How can a binder cover a patch of aromatic and aliphatic side chains while accommodating the charged and polar groups beside it? That is the problem at this site on a subtilisin-like serine protease from Aeropyrum, where strands and adjoining loops mix both kinds of chemistry.

The target sequence, possibly a single domain, is: MTAGIRLYRVYYSTYNDDVHSRIVEELRSRFGVEVRDHRSTVVREFRFVEVLLGEPGREAEIEEAVKSHGDSVFGVKVEWIDTTR

The starting binder is a nanobody: QWQLVESGGGLVQAGGSLRLSCTASGRGFSKLDMGWYRQTAGNEREWVAYILRFGITYYADSVKGRFTISRDNAKNTVYLQMNSLKPEDTAVYYCAAGRLLKSPDFLAEDYDSWGQGTPVTVSS

In silico complex, binder last:
């Protein structure tokens, strides 16, 4: 039995590690939650982040926070994950 | 569990093109993330390209600019357009499916839904 998860998955691309670090820090501080940063070793620009905010409906807010970091950030997608159902 | 069937492999001269297809049977294709992997004899499967269910794509460095992954949810099919083929692209090509990305490295061991493979040979 897979353990249930309720969180947001955030995908984006940026070649700028400092911008990525600022995004992760903002997500932590703005939402007051744990953020897991899953570093890719095969696609350097690919950023895969989990935001441990356990309430649905916050996709647009998270997306805005990521996109606000400028033109070096592209391909942004946010999805709600709920495996408890 | 999805049944995946690859097609479109064959023999092609260097510089040529092929389009691989992978058709999934079963429900929920639009919820699947899909990837292409390739394998040469005596080696582990190598990740080639990946497409998330919402259409964002990623490519291994060795194929960037030459290969394009795409999907057609109405046909339950993912494609790999392979252009400017090189002898080094010779391999058996496999598609894989997953409902939930396990890691950002697209590791082959993270997937248990695979096609049978379609061989591609690129002659010099």

Residues are numbered sequentially along each chain, without an antibody scheme. All structures and binding effects here are computed predictions, not laboratory measurements. Each design adds mutations to the best binder so far, called the template, and is compared with it.

The binder's Y58, in CDR2, rests on target V43 and F46, while D105, in CDR3, hydrogen-bonds to target S40 and T41. If the binder carried Y58R and D105G, would binding get stronger?

No, it is predicted to weaken greatly, and no reliable pose emerges. Placing a charge beside nonpolar residues and removing a hydrogen-bonding side chain could each be responsible.

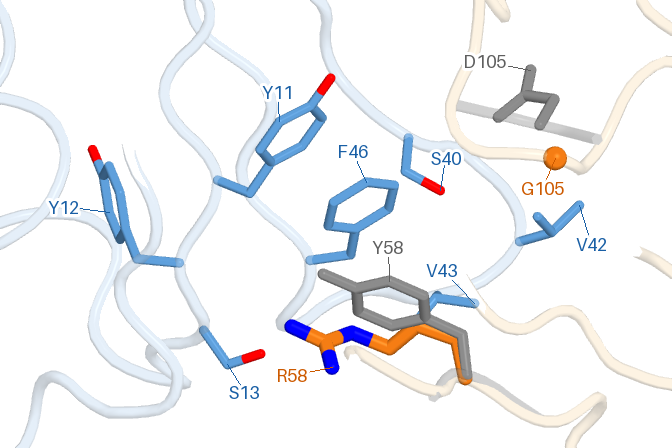
D105G and Y58R, overlaid on the template's pose near target S40, V43 and F46, with old side chains gray, new ones orange and target residues blue. The close-ups each come from a single predicted structure, whose polar contacts are dashed; the discussion ignores those that don't recur across predictions.

Binder F54 lies against target Y11, K77 and E79, and binder F106 against target F46. Does the F54V and F106M variant hold on as well as before?

No, its predicted grip is weaker. Both replacements keep the same partners, so the broad face of one or both lost rings may matter.

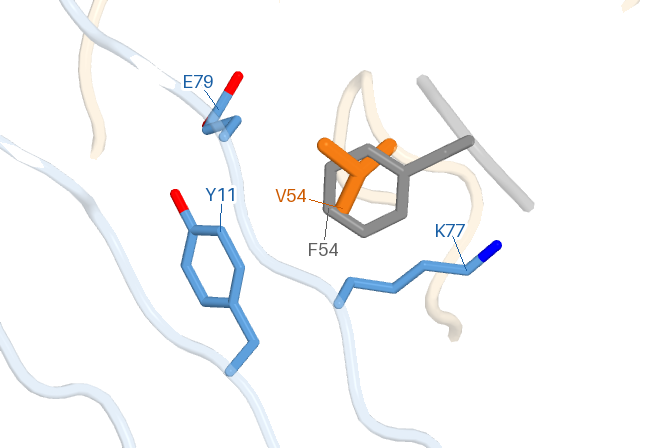
F54V beside target Y11, K77 and E79.

Binder P104 sits among target H38, S40, F46 and F48, with a backbone hydrogen bond to S40. What does P104H do to binding, together with F54Q at the contact with target Y11, K77 and E79?

The pair sharply weakens predicted binding. Without a trustworthy pose, contacts cannot tell us which mutation is responsible.

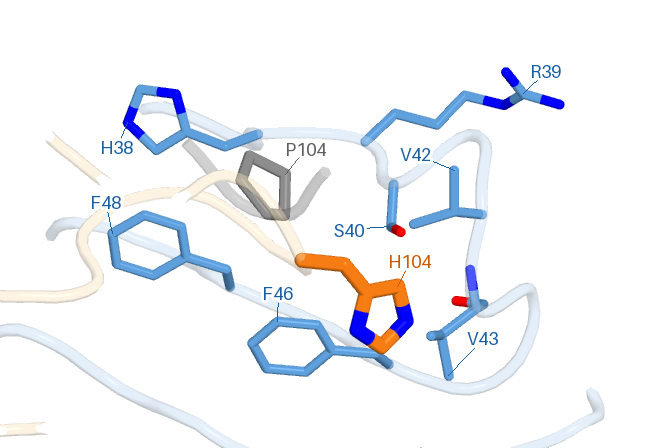
P104H, overlaid on the template's pose near target H38, S40, F46 and F48.

Binder L101 touches target F46 and F48, and its backbone bonds to target R9. Would binding strengthen with L101M, plus F54W and Y58F at the rings facing target Y11 and F46, respectively?

No, predicted binding stays about the same. M101 adds target Y11 and F58 keeps its partners, but W54 loses target E79 and some contacts lapse elsewhere. Gains and losses may cancel, and the template is unchanged.

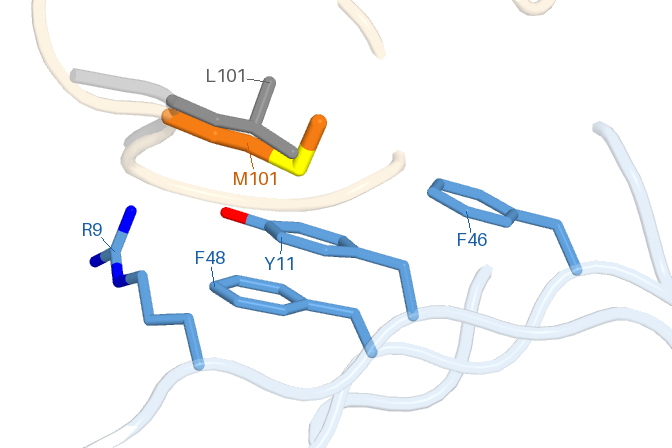
L101M among target R9, Y11, F46 and F48.

Binder I56 leans on target K77, and L101 on target F46 and F48. Does the I56E and L101I variant still hold on as well?

No, it is predicted to hold far less well. E56 touches K77 without forming a salt bridge, while I101 keeps the backbone bond but loses both rings. Isoleucine's branching near the backbone may limit its reach, though I56E could also contribute.

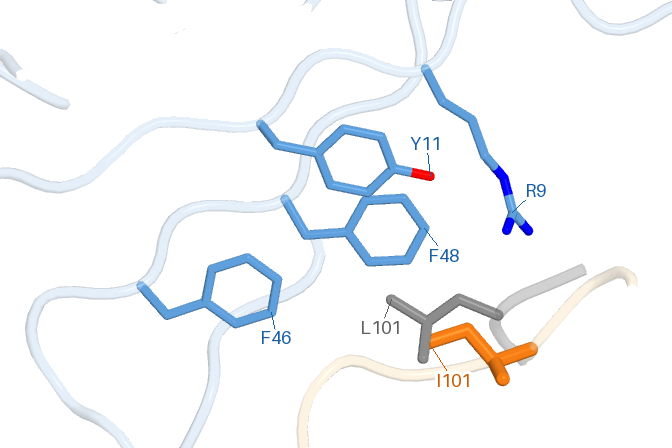
L101I near target R9, Y11, F46 and F48.

Binder R53 forms a salt bridge with target E79, F54 covers target Y11, K77 and E79, and Y58 meets target V43 and F46. What do R53K, F54W and Y58F do to binding?

They strengthen it in the prediction, and this design becomes the template. All three keep their partners, and binder F106 gains target V42, although some other contacts fade. Keeping the charge and rings while altering their shapes may improve the fit.

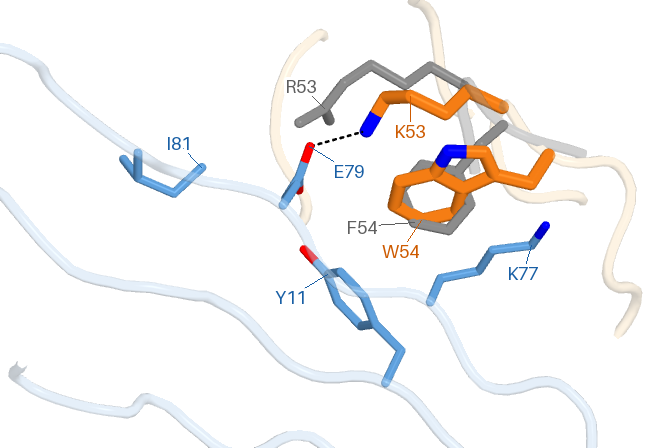
F54W and R53K beside target Y11, K77, E79 and I81.

Binder L100 now only grazes target R9 and I81, while D105 hydrogen-bonds to the side chain and backbone of target T41. If the binder carried L100S and D105I, would it bind more strongly?

No, computed binding falls steeply, leaving no dependable pose. Isoleucine cannot replace aspartate's hydrogen bonds, a plausible cause, although L100S is not cleared.

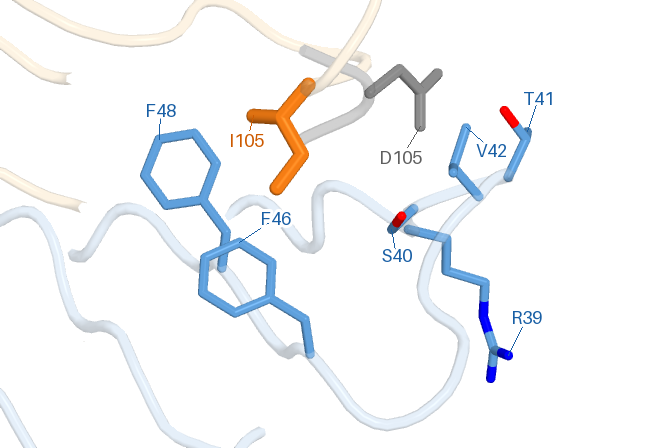
D105I near target S40, T41 and V42.

The binder's W54 spans target Y11, K77 and E79. Does the W54Q variant keep as firm a hold?

No, the modelled hold loosens. Of those partners, Q54 retains only K77. A broad ring probably covers the tyrosine and the neighboring side-chain stems better than a flexible amide does.

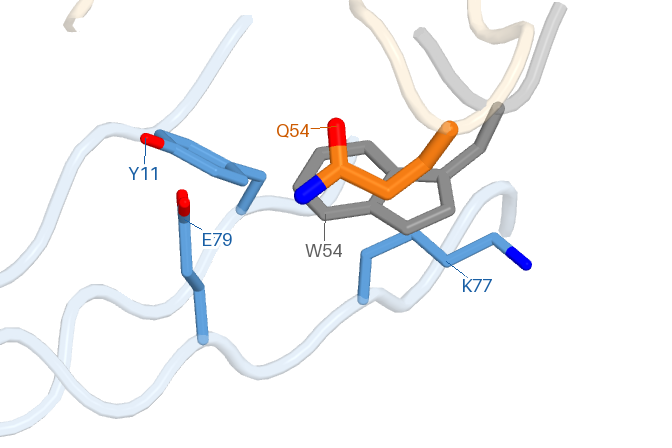
W54Q beside target Y11, K77 and E79.

What does D105L alone do to binding, replacing the binder's aspartate that hydrogen-bonds to target T41?

It greatly weakens predicted binding. L105 settles against target H38 and S40 and takes over the backbone bond to S40 from binder P104, but the bonds to T41 vanish. Leucine is roughly aspartate's shape, which suggests that this target loop needs hydrogen-bond acceptors more than nonpolar bulk.

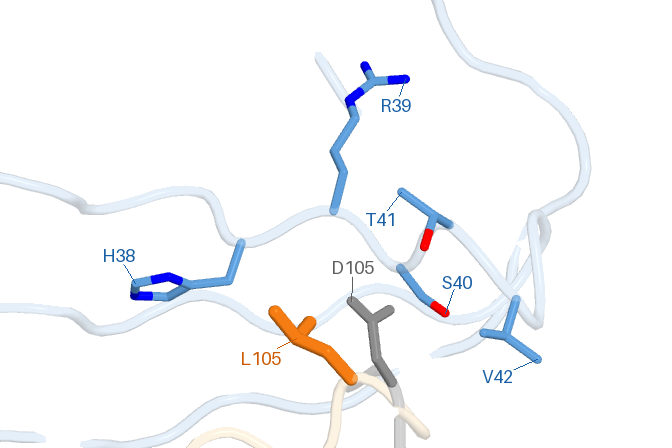
D105L beside target H38, S40 and T41.

Binder I56 contacts target G75 and K77, while L101 touches target F46 and bonds to R9. Would I56F with L101T make binding stronger?

No, it is expected to become much weaker. F56 keeps the same neighbors, and T101 retains the backbone bond but loses F46, which binder L100 now touches. Threonine may be too short and polar here, though the bulkier F56 may share the blame.

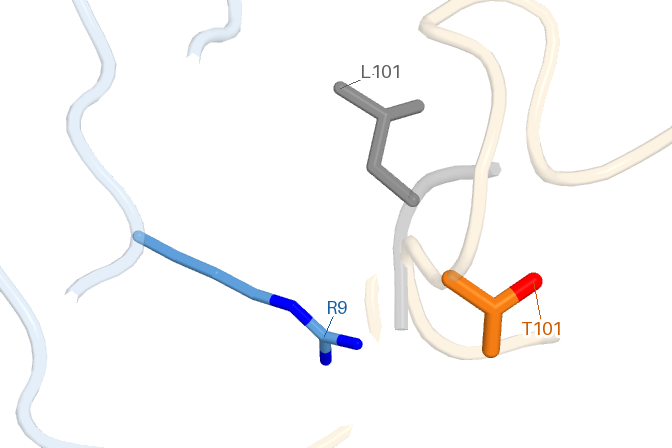
L101T near target R9, with the template overlaid on the new pose.

Binder F58 lies on target V43 and F46. Does the F58P variant hold on equally well?

No, predicted binding drops. P58 still touches both residues, so its partners do not explain the loss. Proline may cover them less fully or strain the binder's backbone.

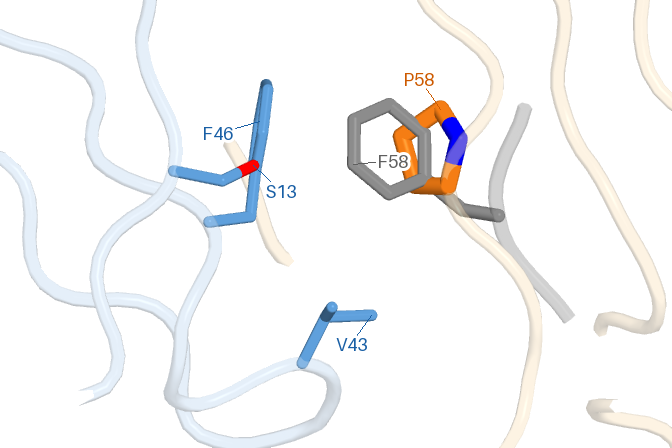
F58P near target S13, V43 and F46.

What does L101P do to binding, at the binder residue that touches target F46 and makes a backbone hydrogen bond to target R9?

It weakens computed binding. P101 merely brushes target F48, while binder L100 takes over the R9 bond and the F46 contact. Proline lacks a backbone NH and restricts the chain, probably forcing a rearrangement that only partly compensates.

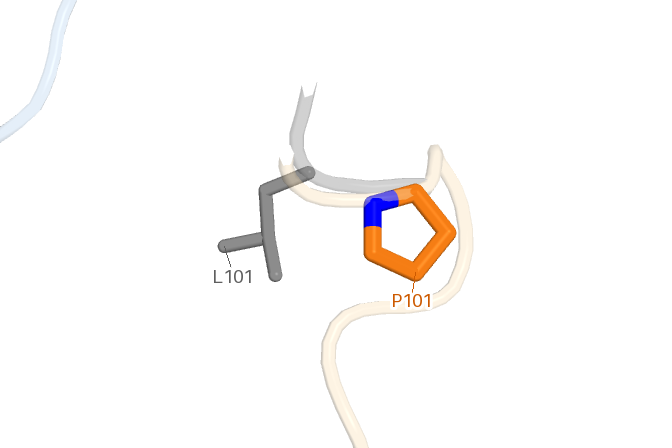
L101P, with the template overlaid on the new pose.

If the binder instead carried L101M, changing that same leucine beside target R9 and F46, would binding get stronger?

Yes, it is predicted to strengthen, and L101M joins the template. M101 keeps the backbone bond and reaches target Y11, F46 and F48, probably because its unbranched, flexible chain fits among the rings. This design differs from the earlier, neutral F54W, Y58F and L101M combination only by R53K, suggesting that the lysine also helps.

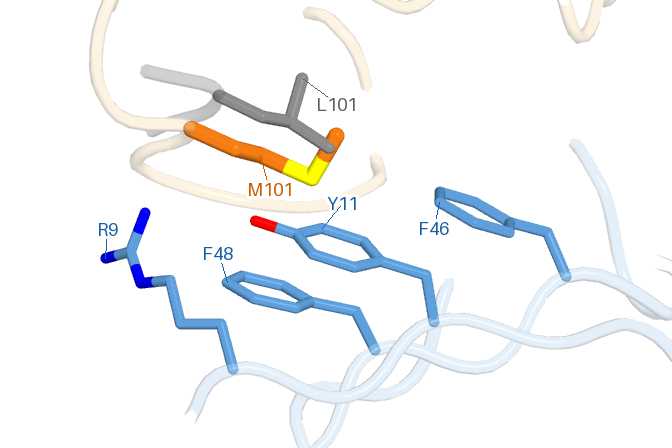
L101M among target R9, Y11, F46 and F48.

Binder I56 meets target G75 and K77, L100 meets target I81, and D105 bonds to target T41. Does a variant with I56A, L100N and D105E hold on as well?

No, its predicted hold is far weaker. A56 makes no lasting contact, N100 only skims target R9, and binder W54 loses target E79. E105 still bonds to T41, so lost nonpolar packing is a likely cause, although glutamate's extra length could also matter.

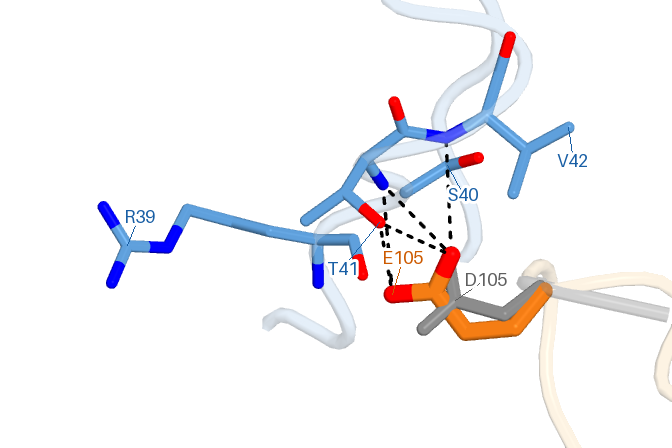
D105E beside target R39, S40, T41 and V42.

Binder W54 covers target Y11, K77 and E79, P104 nestles among target H38, S40, F46 and F48, and D105 bonds to target T41. What do W54Y, P104Y and D105N do to binding?

They weaken it severely in the model, and the pose shifts. Y54 keeps only E79, Y104 trades H38 for Y11, and N105 loses the hydrogen bonds. Several contacts seem to fail together, with no single cause isolated.

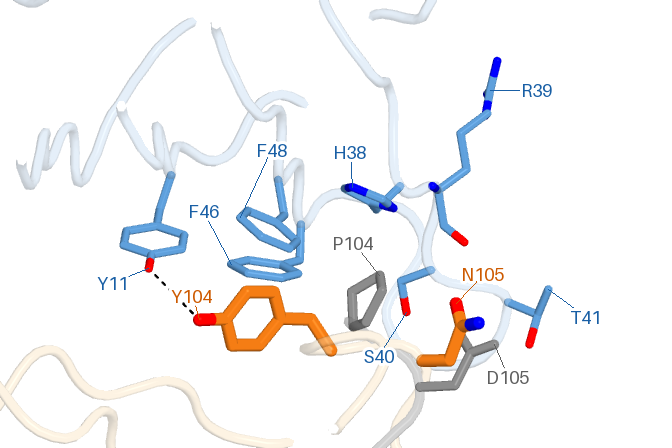
P104Y and D105N near target Y11, S40, T41 and F46.

Binder F106 presses against target V42 and F46. If the binder carried F106I, would binding improve?

No, predicted binding is much weaker, with no convincing pose. Isoleucine is also hydrophobic, so the ring's shape and reach probably count, consistent with the earlier design containing F106M.

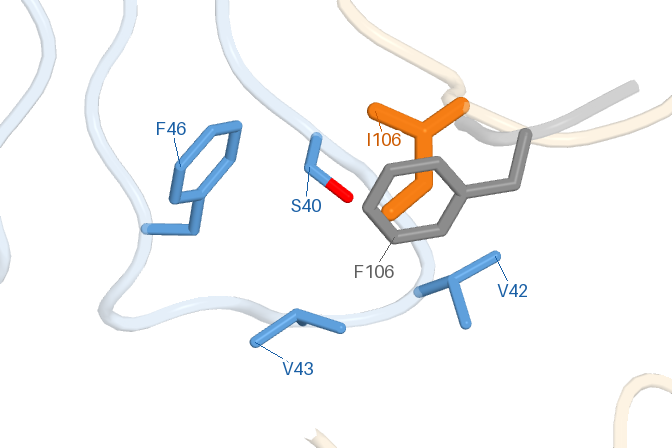
F106I near target S40, V42, V43 and F46.

With P104Y alone replacing the proline among target H38, S40, F46 and F48, does the binder still hold on as well?

Yes, about as well by prediction, though the template keeps its proline. Y104 preserves the backbone bond to S40 and lies against target Y11, F46 and F48, perhaps offsetting contacts lost by binder I56. The earlier loss involving P104Y therefore probably depends on W54Y, D105N or the combination.

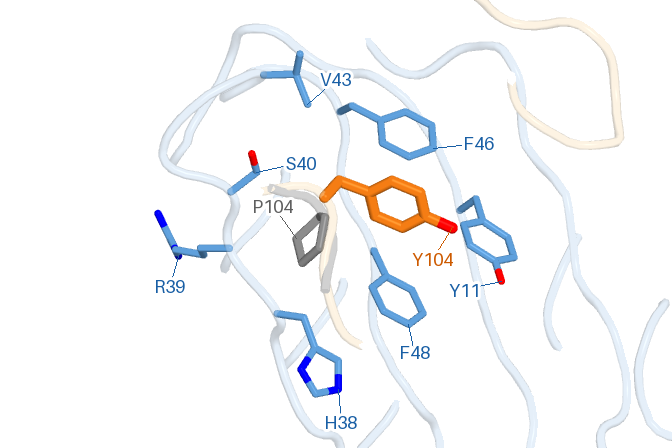
P104Y among target Y11, H38, S40, F46 and F48.

Binder A108 and Y111, both in CDR3, make no sustained contact with the target. What do A108P and Y111M do to binding?

They strengthen predicted binding, and both are carried forward. Neither new residue steadily touches the target, so contacts offer no explanation. Proline might stabilize the loop's bound shape, but neither mutation is tested alone.

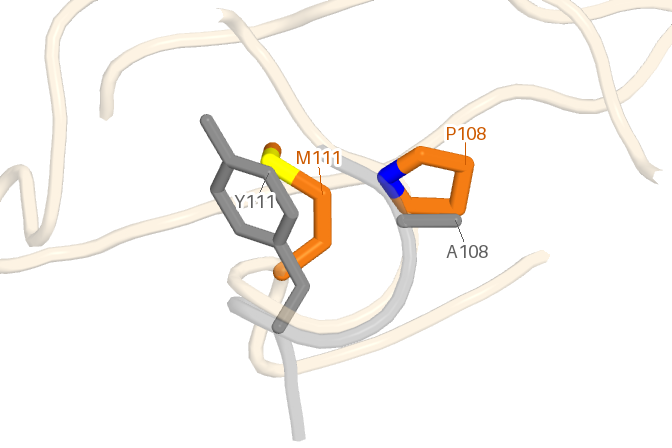
A108P and Y111M, with no target residue close enough to show.

The best design overall carries R53K, F54W, Y58F, L101M, A108P and Y111M. It is predicted to bind far better than the starting nanobody, with a confidently modelled interface.

Its sequence is: QWQLVESGGGLVQAGGSLRLSCTASGRGFSKLDMGWYRQTAGNEREWVAYILKWGITFYADSVKGRFTISRDNAKNTVYLQMNSLKPEDTAVYYCAAGRLMKSPDFLPEDMDSWGQGTPVTVSS

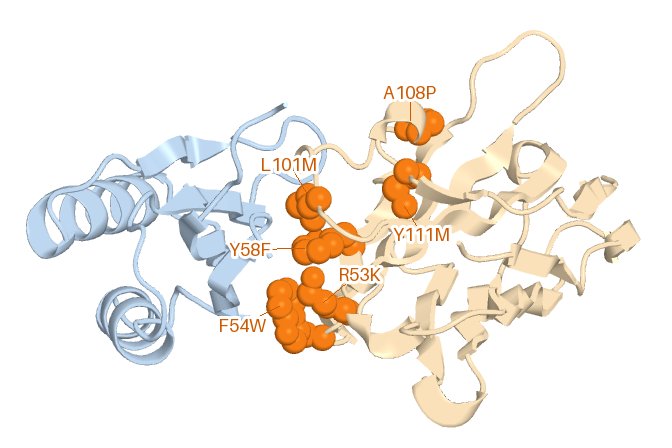
The whole final complex, with the target pale blue, the binder pale orange and the mutated side chains as orange spheres.

So what does this target want from a binder? The predictions favor broad nonpolar coverage of target Y11, V42, V43, F46 and F48. The binder supplies it through flexible methionine at 101 and aromatic rings at 54, 58 and 106, supported by framework W47 and hydrophobic residues at 56 and 100. Position 104 accepts proline or tyrosine.

They also favor specific polar partners: binder D105 for target T41, K53 for target E79, and the backbones of 101 and 104 for target R9 and S40. Away from the interface, binder P108 and M111 help as a pair.

They disfavor a hydrophobic replacement at 105, proline at 58 or 101, and loss of the rings at 54 or 106. Isoleucine and threonine at 101 also look unfavorable, though each appears only alongside another mutation.